# Eighteen variants
of a nanobody

The target is an ArpU family transcriptional regulator from Weissella ceti.

Target sequence: MALLPELDKRKTIDNVRYLFEKELPRLENMARVSLGSPTISNMPSSRPDGNGNDQKFTDAIWAKNIITNIKAACEYMPEPYRTMLKLRYFDKLTWQAIEERMYISERVGQKRIEQAFMYFAESFYETDDLRVNK

Starting nanobody, numbered sequentially along the chain: QVQLQESGGGLVQAGGSLRLSCAASGSVSRGTSMTWYRQAPGKQREWVATMFYGYENKYASSVEGRFTLSRDNAKNTVYLQMNSLKPEDTAVYYCNLRTLRSRYWGQGTQVTVSS

Predicted starting complex, target first:
């Protein structure tokens, strides 16, 4: 009878963690590799038209768009959760360094990051709905 | 789960026009892209054009200036307007929806351009 469906917190957190820990690095690689250094070739090209390079270019654009949406979703989150995600996943700090910088224990940090993932899921749903209902 | 259905193929004279449709059943989020591929008999599938959410469309050099992507969000449909058709455009055209977690393919629609 609730106005809003109750979320399965564990499954929602797992989806967000998978995005940040597994998918984001792959997206970053797709964005970098496809738009990076020129292709090196020792021979005249025998490949028709370079169509494979065109697909890599579109993959890079798509990956950059998703990364932009991830960053935008973070901007709508309340503090201190926004800062924690940025430090971990964009500035690439270790958990220990984040705990020291934010003056929090490991236990508080674990609870805080899980709450940050819940906020992120609520702000990211238009790009990909990571929320899971009970 | 998304299902894709292409339509609009057929037989047309060289220089003519066709409009292909790719209709999606189900919810399509902003984290997607829609791509047209084509495959002629005995040849490898080749990329034709990609529509992104929030970015300019991209086209293979062989079709740029002749083919145009558009969409109707109310119908969850992407269109490929094909003008100035040439016999080498003859192929089965497939649409592909890429989401963050999956890719979906339609069954294809035949385009035949006679001289």
């Amino acid at each position: 009878m609730a106005l809003l469906p109750e979320l399965d917190k564990r499954k929602t957190i797992d989806n967000v963690r998978y995005l940040f820990e597994k998918e984001l690095p792959r997206l970053e690689n797709m964005a970098r590799v496809s738009l990076g250094s020129p292709t090196i070739s020792n021979m005249p090209s025998s490949r028709p038209d370079g169509n494979g390079n065109d697909q890599k270019f579109t993959d890079a654009i798509w990956a950059k768009n998703i990364i932009t949406n991830i960053k935008a979703a973070c901007e709508y989150m309340p503090e201190p959760y926004r800062t924690m995600l940025k430090l971990r996943y964009f500035d690439k700090l270790t958990w220990q360094a984040i705990e020291e910088r934010m003056y929090i224990s490991e236990r508080v940090g674990q609870k805080r990051i899980e709450q940050a993932f819940m906020y992120f899921a609520e702000s990211f749903y238009e790009t990909d709905d990571l929320r899971v209902n009970k | 789960q998304v299902q894709l259905q292409e339509s609009g193929g057929g037989l047309v004279q060289a220089g003519g026009s066709l409009r292909l449709s790719c209709a999606a059943s189900g919810s399509v989020s902003r984290g997607t892209s829609m791509t047209w591929y084509r495959q002629a008999p005995g040849k490898q599938r080749e990329w034709v054009a990609t529509m992104f959410y929030g970015y300019e469309n991209k086209y293979a050099s062989s079709v740029e200036g002749r083919f145009t992507l558009s969409r109707d969000n109310a119908k969850n449909t992407v269109y490929l307007q094909m003008n100035s058709l040439k016999p080498e455009d003859t192929a089965v055209y497939y649409c592909n929806l890429r989401t963050l977690r999956s890719r979906y393919w339609g069954q294809g629609t035949q385009v035949t351009v006679s001289s």

All structures and binding effects described here came from a prediction model, not from laboratory measurement.

## 1. S29T and R30D

The way I read the prediction, S29T and R30D in CDR1 were a gain for binding, and the variant became the reference, the design to beat. T29 kept serine's hydrogen bond to the backbone of target T127. D30 kept a backbone hydrogen bond with target E126, but traded arginine's salt bridge for an unfavorable pairing of negative charges. The gain may have arisen elsewhere: binder Y55 left target I61 and formed hydrogen bonds to N69 and the N65 backbone.

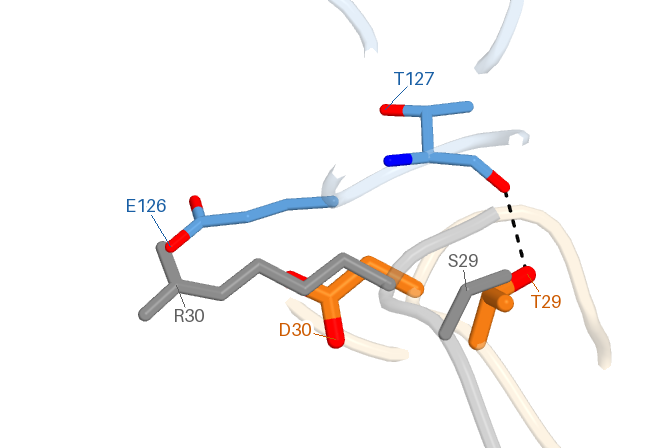
S29T and R30D beside target E126 and T127, with old side chains in gray, new ones in orange and target residues in blue. These views use one predicted model apiece and draw its polar contacts as dashes; only those that persist from model to model count as bonds in the text.

## 2. S33A and F52V

S33A in CDR1 and F52V in CDR2 compromised predicted affinity. A33 rested against target W62, which serine had only grazed. F52 had covered target T58, I61 and W62, whereas the smaller valine gave up T58 and touched N65. Binder Y55 lost its hydrogen bonds, and G31 its backbone bond to target T127, so the neighboring loops may have settled less well.

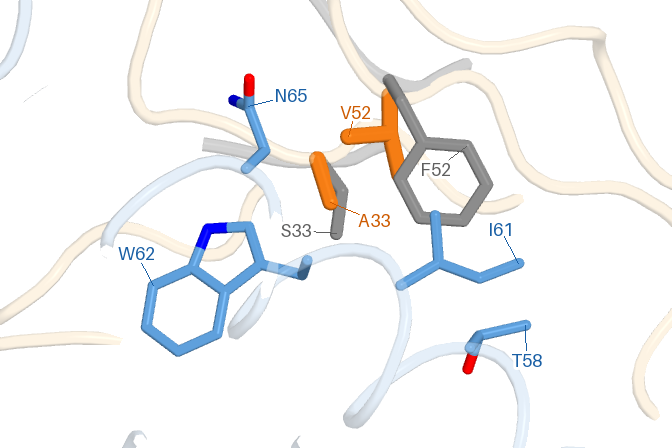
S33A and F52V with target T58, I61, W62 and N65.

## 3. F52V and Y55M

After F52V and Y55M, both in CDR2, the binder showed a loss in modelled affinity relative to the reference. V52 reached neither target T58 nor W62. M55 lay against target I61 and N65 but, lacking tyrosine's hydroxyl, made no hydrogen bonds. The binder shifted position, suggesting that the aromatic rings had helped seat it on this helical surface.

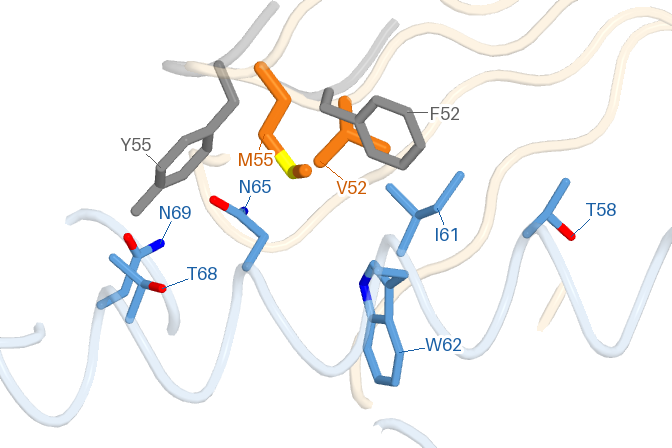
F52V and Y55M with target T58, I61, W62, N65, T68 and N69.

## 4. G31Y and Y59Q

According to the prediction, G31Y in CDR1 and Y59Q in CDR2 made the binder far worse at holding the target. The model could not place it reliably. Binder Y59 had made no consistent contact, but G31 had hydrogen-bonded through its backbone to target W62 and T127. Such a close approach probably left no room for a tyrosine ring.

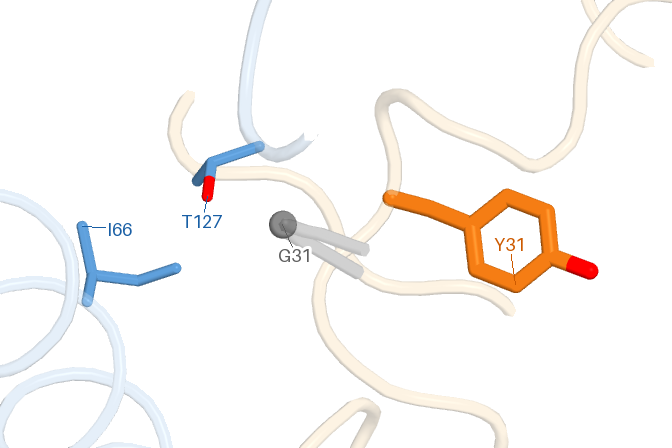
G31Y laid onto the earlier design's pose, with target I66 and T127.

## 5. T32A, S33A and N57D

Against the reference, T32A and S33A in CDR1 with N57D in CDR2 likely won on predicted binding, and all three were carried forward. Binder position 32 still only brushed target W62, and position 57 stayed clear of the target. The visible change was A33 settling against W62, where a methyl group plausibly suited the ring better than a hydroxyl. Its appearance in this winner also cast suspicion on F52V in variant 2.

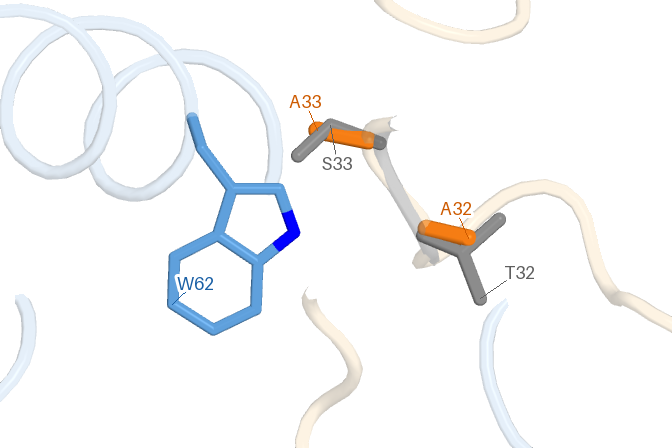
T32A and S33A beside target W62.

## 6. F52V and Y55M

On the updated reference, I read F52V and Y55M as a large loss for predicted binding. The binder again moved, and both new side chains touched only target N65. Phenylalanine's cover of target T58, I61 and W62 was gone, as were tyrosine's hydrogen bonds. A new hydrogen bond from binder Y37 to target T58 evidently could not compensate.

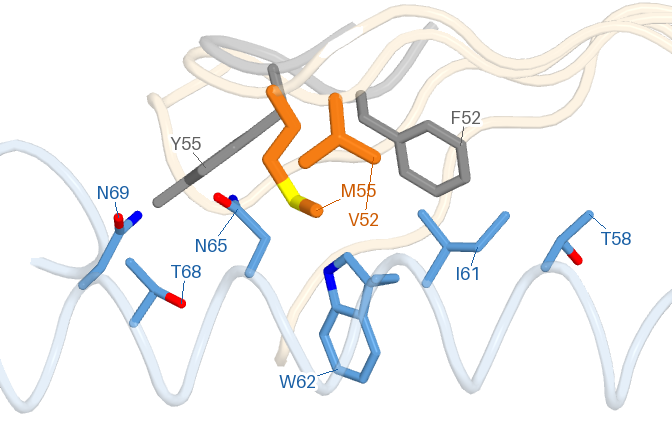
F52V and Y55M with target T58, I61, W62, N65, T68 and N69.

## 7. K58M and S102G

K58M in CDR2 and S102G in CDR3 boosted predicted affinity, making this variant the reference. The lysine had only skimmed target I61, while methionine lay against both F57 and I61. A flexible, uncharged side chain seemed a better match for that hydrophobic patch. Binder position 102 made no consistent contact before or after, although glycine could have helped through loop shape.

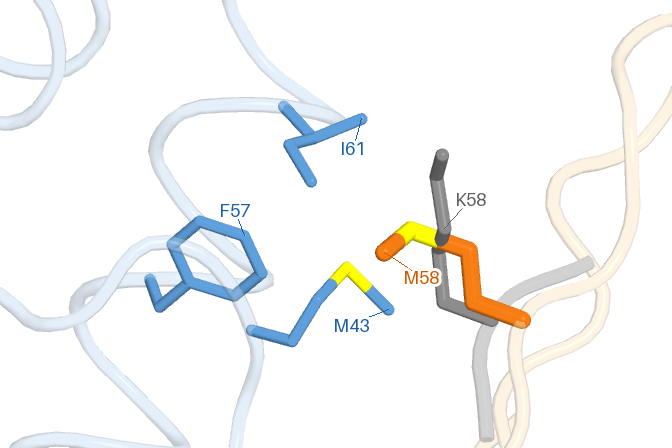
K58M with target M43, F57 and I61.

## 8. G31N and F52M

After G31N in CDR1 and F52M in CDR2, the binder showed a steep loss in computed affinity. N31 still hydrogen-bonded to target W62 and T127, but binder D30 lost its backbone bond to target E126, and T29 no longer lay snugly against T127. The added side chain may have pried the loops apart. M52 kept target I61 and W62 but lost T58.

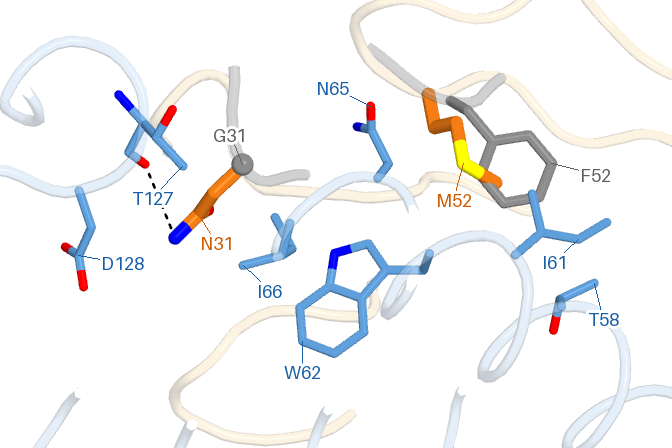
G31N and F52M with target T58, I61, W62, N65, I66, T127 and D128.

## 9. T29V, G31S and T50R

According to the prediction, T29V and G31S in CDR1 with T50R in CDR2 made the binder much worse at holding the target. No trustworthy arrangement emerged, so the cause was uncertain. Valine lacked the hydroxyl suited to bonding with the backbone of target T127, and serine added bulk at the tight glycine position. Arginine put a long, charged chain where threonine had just grazed target T58.

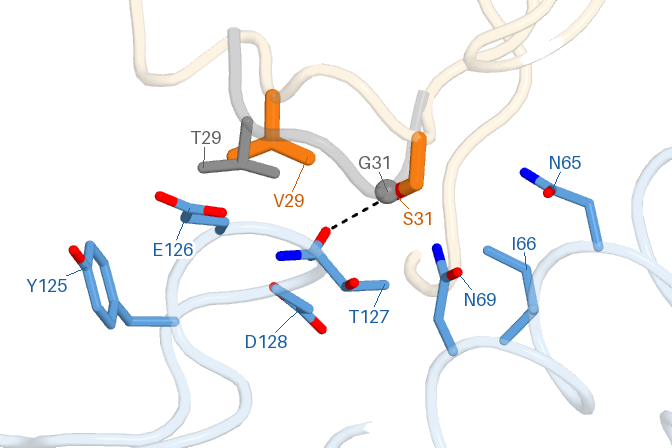
T29V and G31S with target N65, I66, N69, Y125, E126, T127 and D128.

## 10. T99S and R101K

Against the reference, T99S and R101K in CDR3 likely lost on predicted binding. Binder position 99 remained marginal to target W62. K101 preserved the salt bridge with target D128 but dropped the hydrogen bond to the D129 backbone. Charge alone seemed insufficient: arginine's broad guanidinium group can engage neighboring partners more readily than lysine's amine.

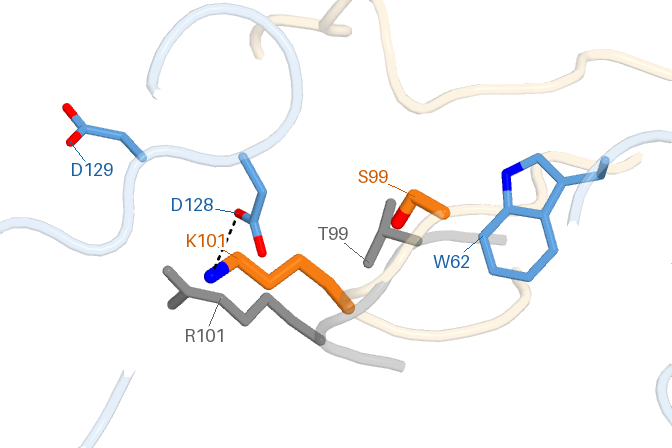
T99S and R101K with target W62, D128 and D129.

## 11. Y55S and T99L

As I read the model, Y55S in CDR2 and T99L in CDR3 were a loss for binding. S55 hydrogen-bonded to target N65, but lacked the ring to lie against it and the length to reach N69. Leucine gained no real purchase on target W62. Binder R101 also lost its bond to target D129, so the cost may have been shared between loops.

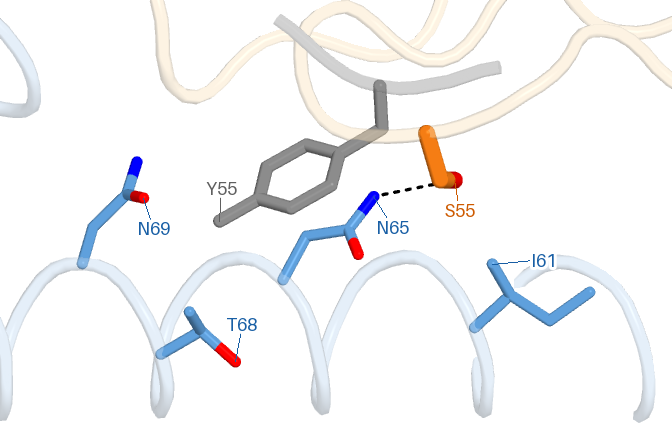
Y55S with target I61, N65, T68 and N69.

## 12. Y55W and R103I

Y55W in CDR2 and R103I in CDR3 reduced expected affinity. Tryptophan lay against target N65 and T68 without reproducing tyrosine's hydrogen bonds. R103 had rested on target Q55 and formed a salt bridge with D59, whereas isoleucine only brushed Q55. Both substitutions removed polar interactions that hydrophobic bulk apparently could not replace.

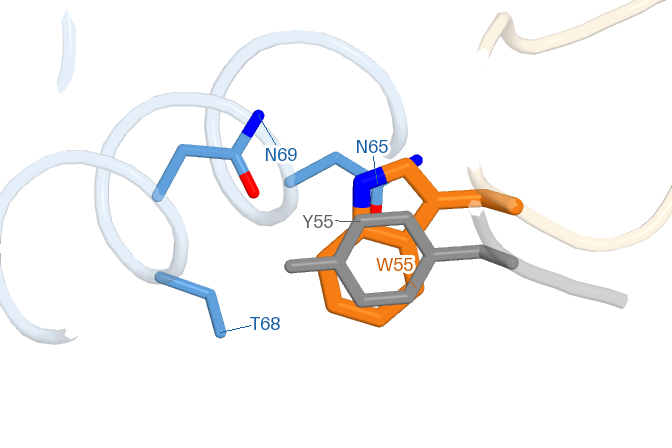
Y55W with target N65, T68 and N69.

## 13. A33V, F52R and Y59F

After A33V in CDR1 and F52R and Y59F in CDR2, predicted affinity fell far below the reference. V33 still touched target W62, and F59 made a backbone hydrogen bond to target R47. R52 abandoned target T58 and W62 and reached toward N42, while binder Y55 lost its hold on target N65 and N69. A charged group probably fitted poorly on the largely nonpolar surface that phenylalanine had covered.

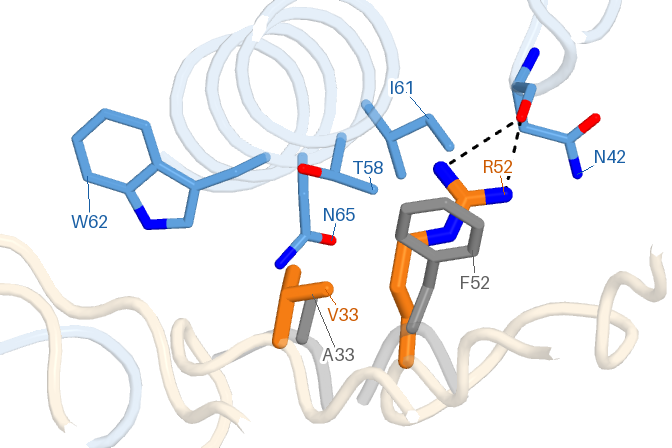
A33V and F52R with target N42, T58, I61, W62 and N65.

## 14. Y59F, L100Q and R101M

According to the prediction, Y59F in CDR2 with L100Q and R101M in CDR3 left the binder far worse at holding the target, with no reliable placement. L100 had nestled among target L19, L27, W62, I66, F124 and D128, a mostly hydrophobic pocket ill suited to glutamine's amide. Methionine could not replace R101's salt bridge to target D128. Either seemed a likelier cause than the change at binder Y59, which had no consistent contact.

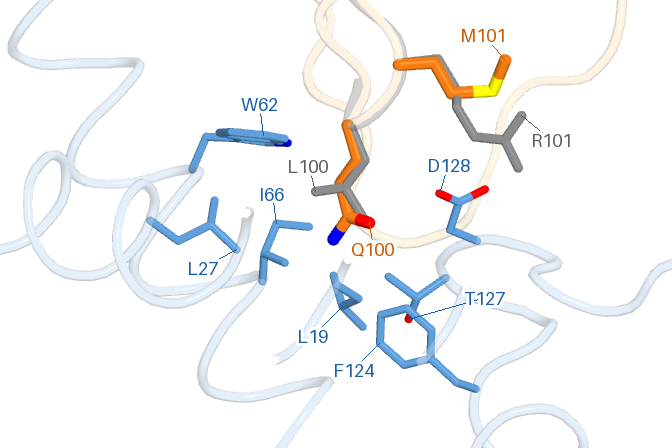
L100Q and R101M laid onto the earlier design's pose, with target L19, L27, W62, I66, F124, T127 and D128.

## 15. T29N and A33L

Against the reference, T29N and A33L in CDR1 likely lost on predicted binding, by a wide margin. N29 kept the hydrogen bond to target T127 and also touched E126. L33 spread across target T58 and W62, just where binder F52 lost contact. Leucine may have crowded out the phenylalanine, so contacts gained by one residue came at another's expense.

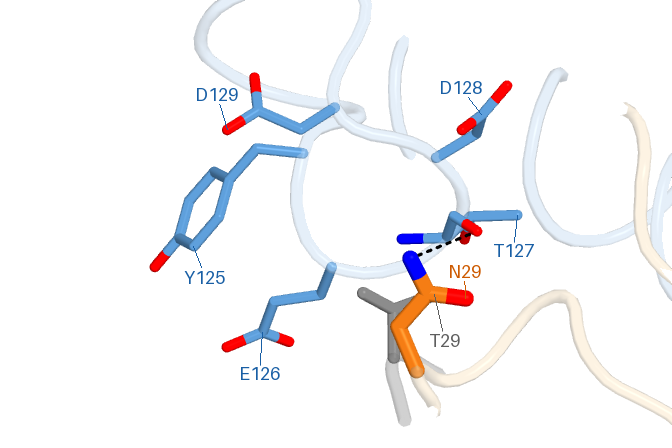
T29N with target Y125, E126, T127, D128 and D129.

## 16. D30F and Y59W

To my eye, the prediction made D30F in CDR1 and Y59W in CDR2 a loss for binding. F30 kept the backbone bond to target E126, rested against that residue and removed the like-charge pairing. W59 found no consistent partner. Binder T29 loosened against target T127, but otherwise the contacts did little to explain the decline.

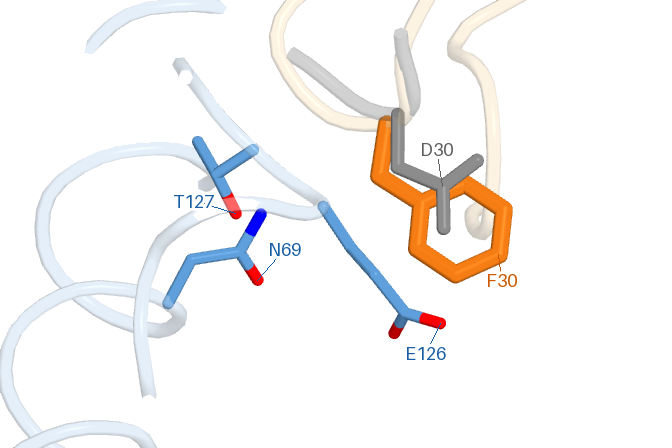
D30F with target N69, E126 and T127.

## 17. M58E, R101K and R103G

M58E in CDR2 with R101K and R103G in CDR3 compromised modelled affinity, and the binder sat differently. Glutamate lost target F57 and only skimmed I61, consistent with that patch preferring a nonpolar partner. K101 again missed the target D129 backbone, and G103 gave up target Q55 and D59. Any of these losses could have contributed.

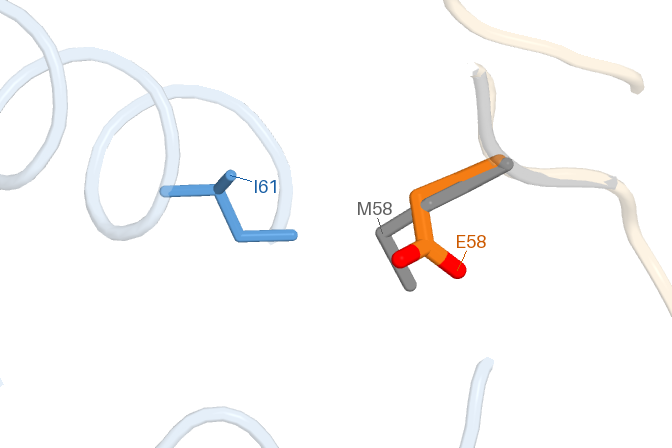
M58E beside target I61, with the old binder laid onto the new pose.

## 18. D30H and T99V

After D30H in CDR1 and T99V in CDR3, the binder showed lower predicted affinity than the reference. H30 kept the backbone bond to target E126 and lay against it, while V99 stayed peripheral to target W62. Contacts dropped away between binder T29 and target T127, binder F52 and target T58, and binder L100 and target I66. As with phenylalanine, a ring at position 30 may have disturbed the fit.

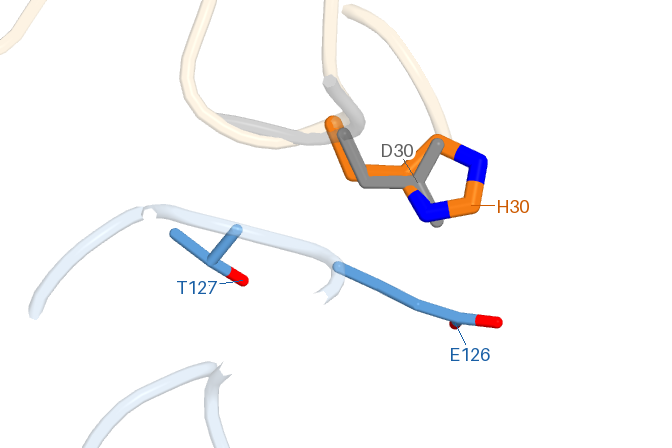
D30H with target E126 and T127.

## The final design

Variant 7 was the best overall, carrying S29T, R30D, T32A, S33A, N57D, K58M and S102G. It was predicted to bind far better than the start, with a confidently modelled interface.

Final sequence: QVQLQESGGGLVQAGGSLRLSCAASGSVTDGAAMTWYRQAPGKQREWVATMFYGYEDMYASSVEGRFTLSRDNAKNTVYLQMNSLKPEDTAVYYCNLRTLRGRYWGQGTQVTVSS

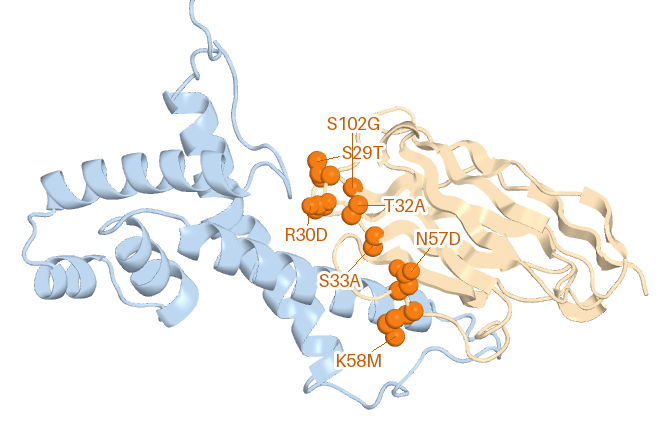
The final complex, with the target in pale blue, the binder in pale orange and side chains that differ from the start as orange spheres.

## What this target wants

Substitutions always came in groups, so preferences at single positions remain inferences. On the helical surface around target W62, the predictions favored nonpolar side chains of the right size: alanine at binder position 33, phenylalanine at 52, methionine at 58 and leucine in the pocket at 100. Framework W47 added contact with target D54 and T58. At binder position 55 they favored tyrosine, whose ring and hydroxyl together engaged target N65 and N69.

Along the target's E126 to D129 loop, the predictions favored close backbone pairing, with binder T29, D30 and an uncrowded G31. They also favored arginines facing acidic residues: binder R101 at target D128, and binder R98 and R103 at target D59.

The changes they disfavored were any added side chain at binder position 31, extra bulk at 30 or 33, loss of the ring at 52 or the tyrosine at 55, polar groups on the hydrophobic patches, and replacement of R101 or R103.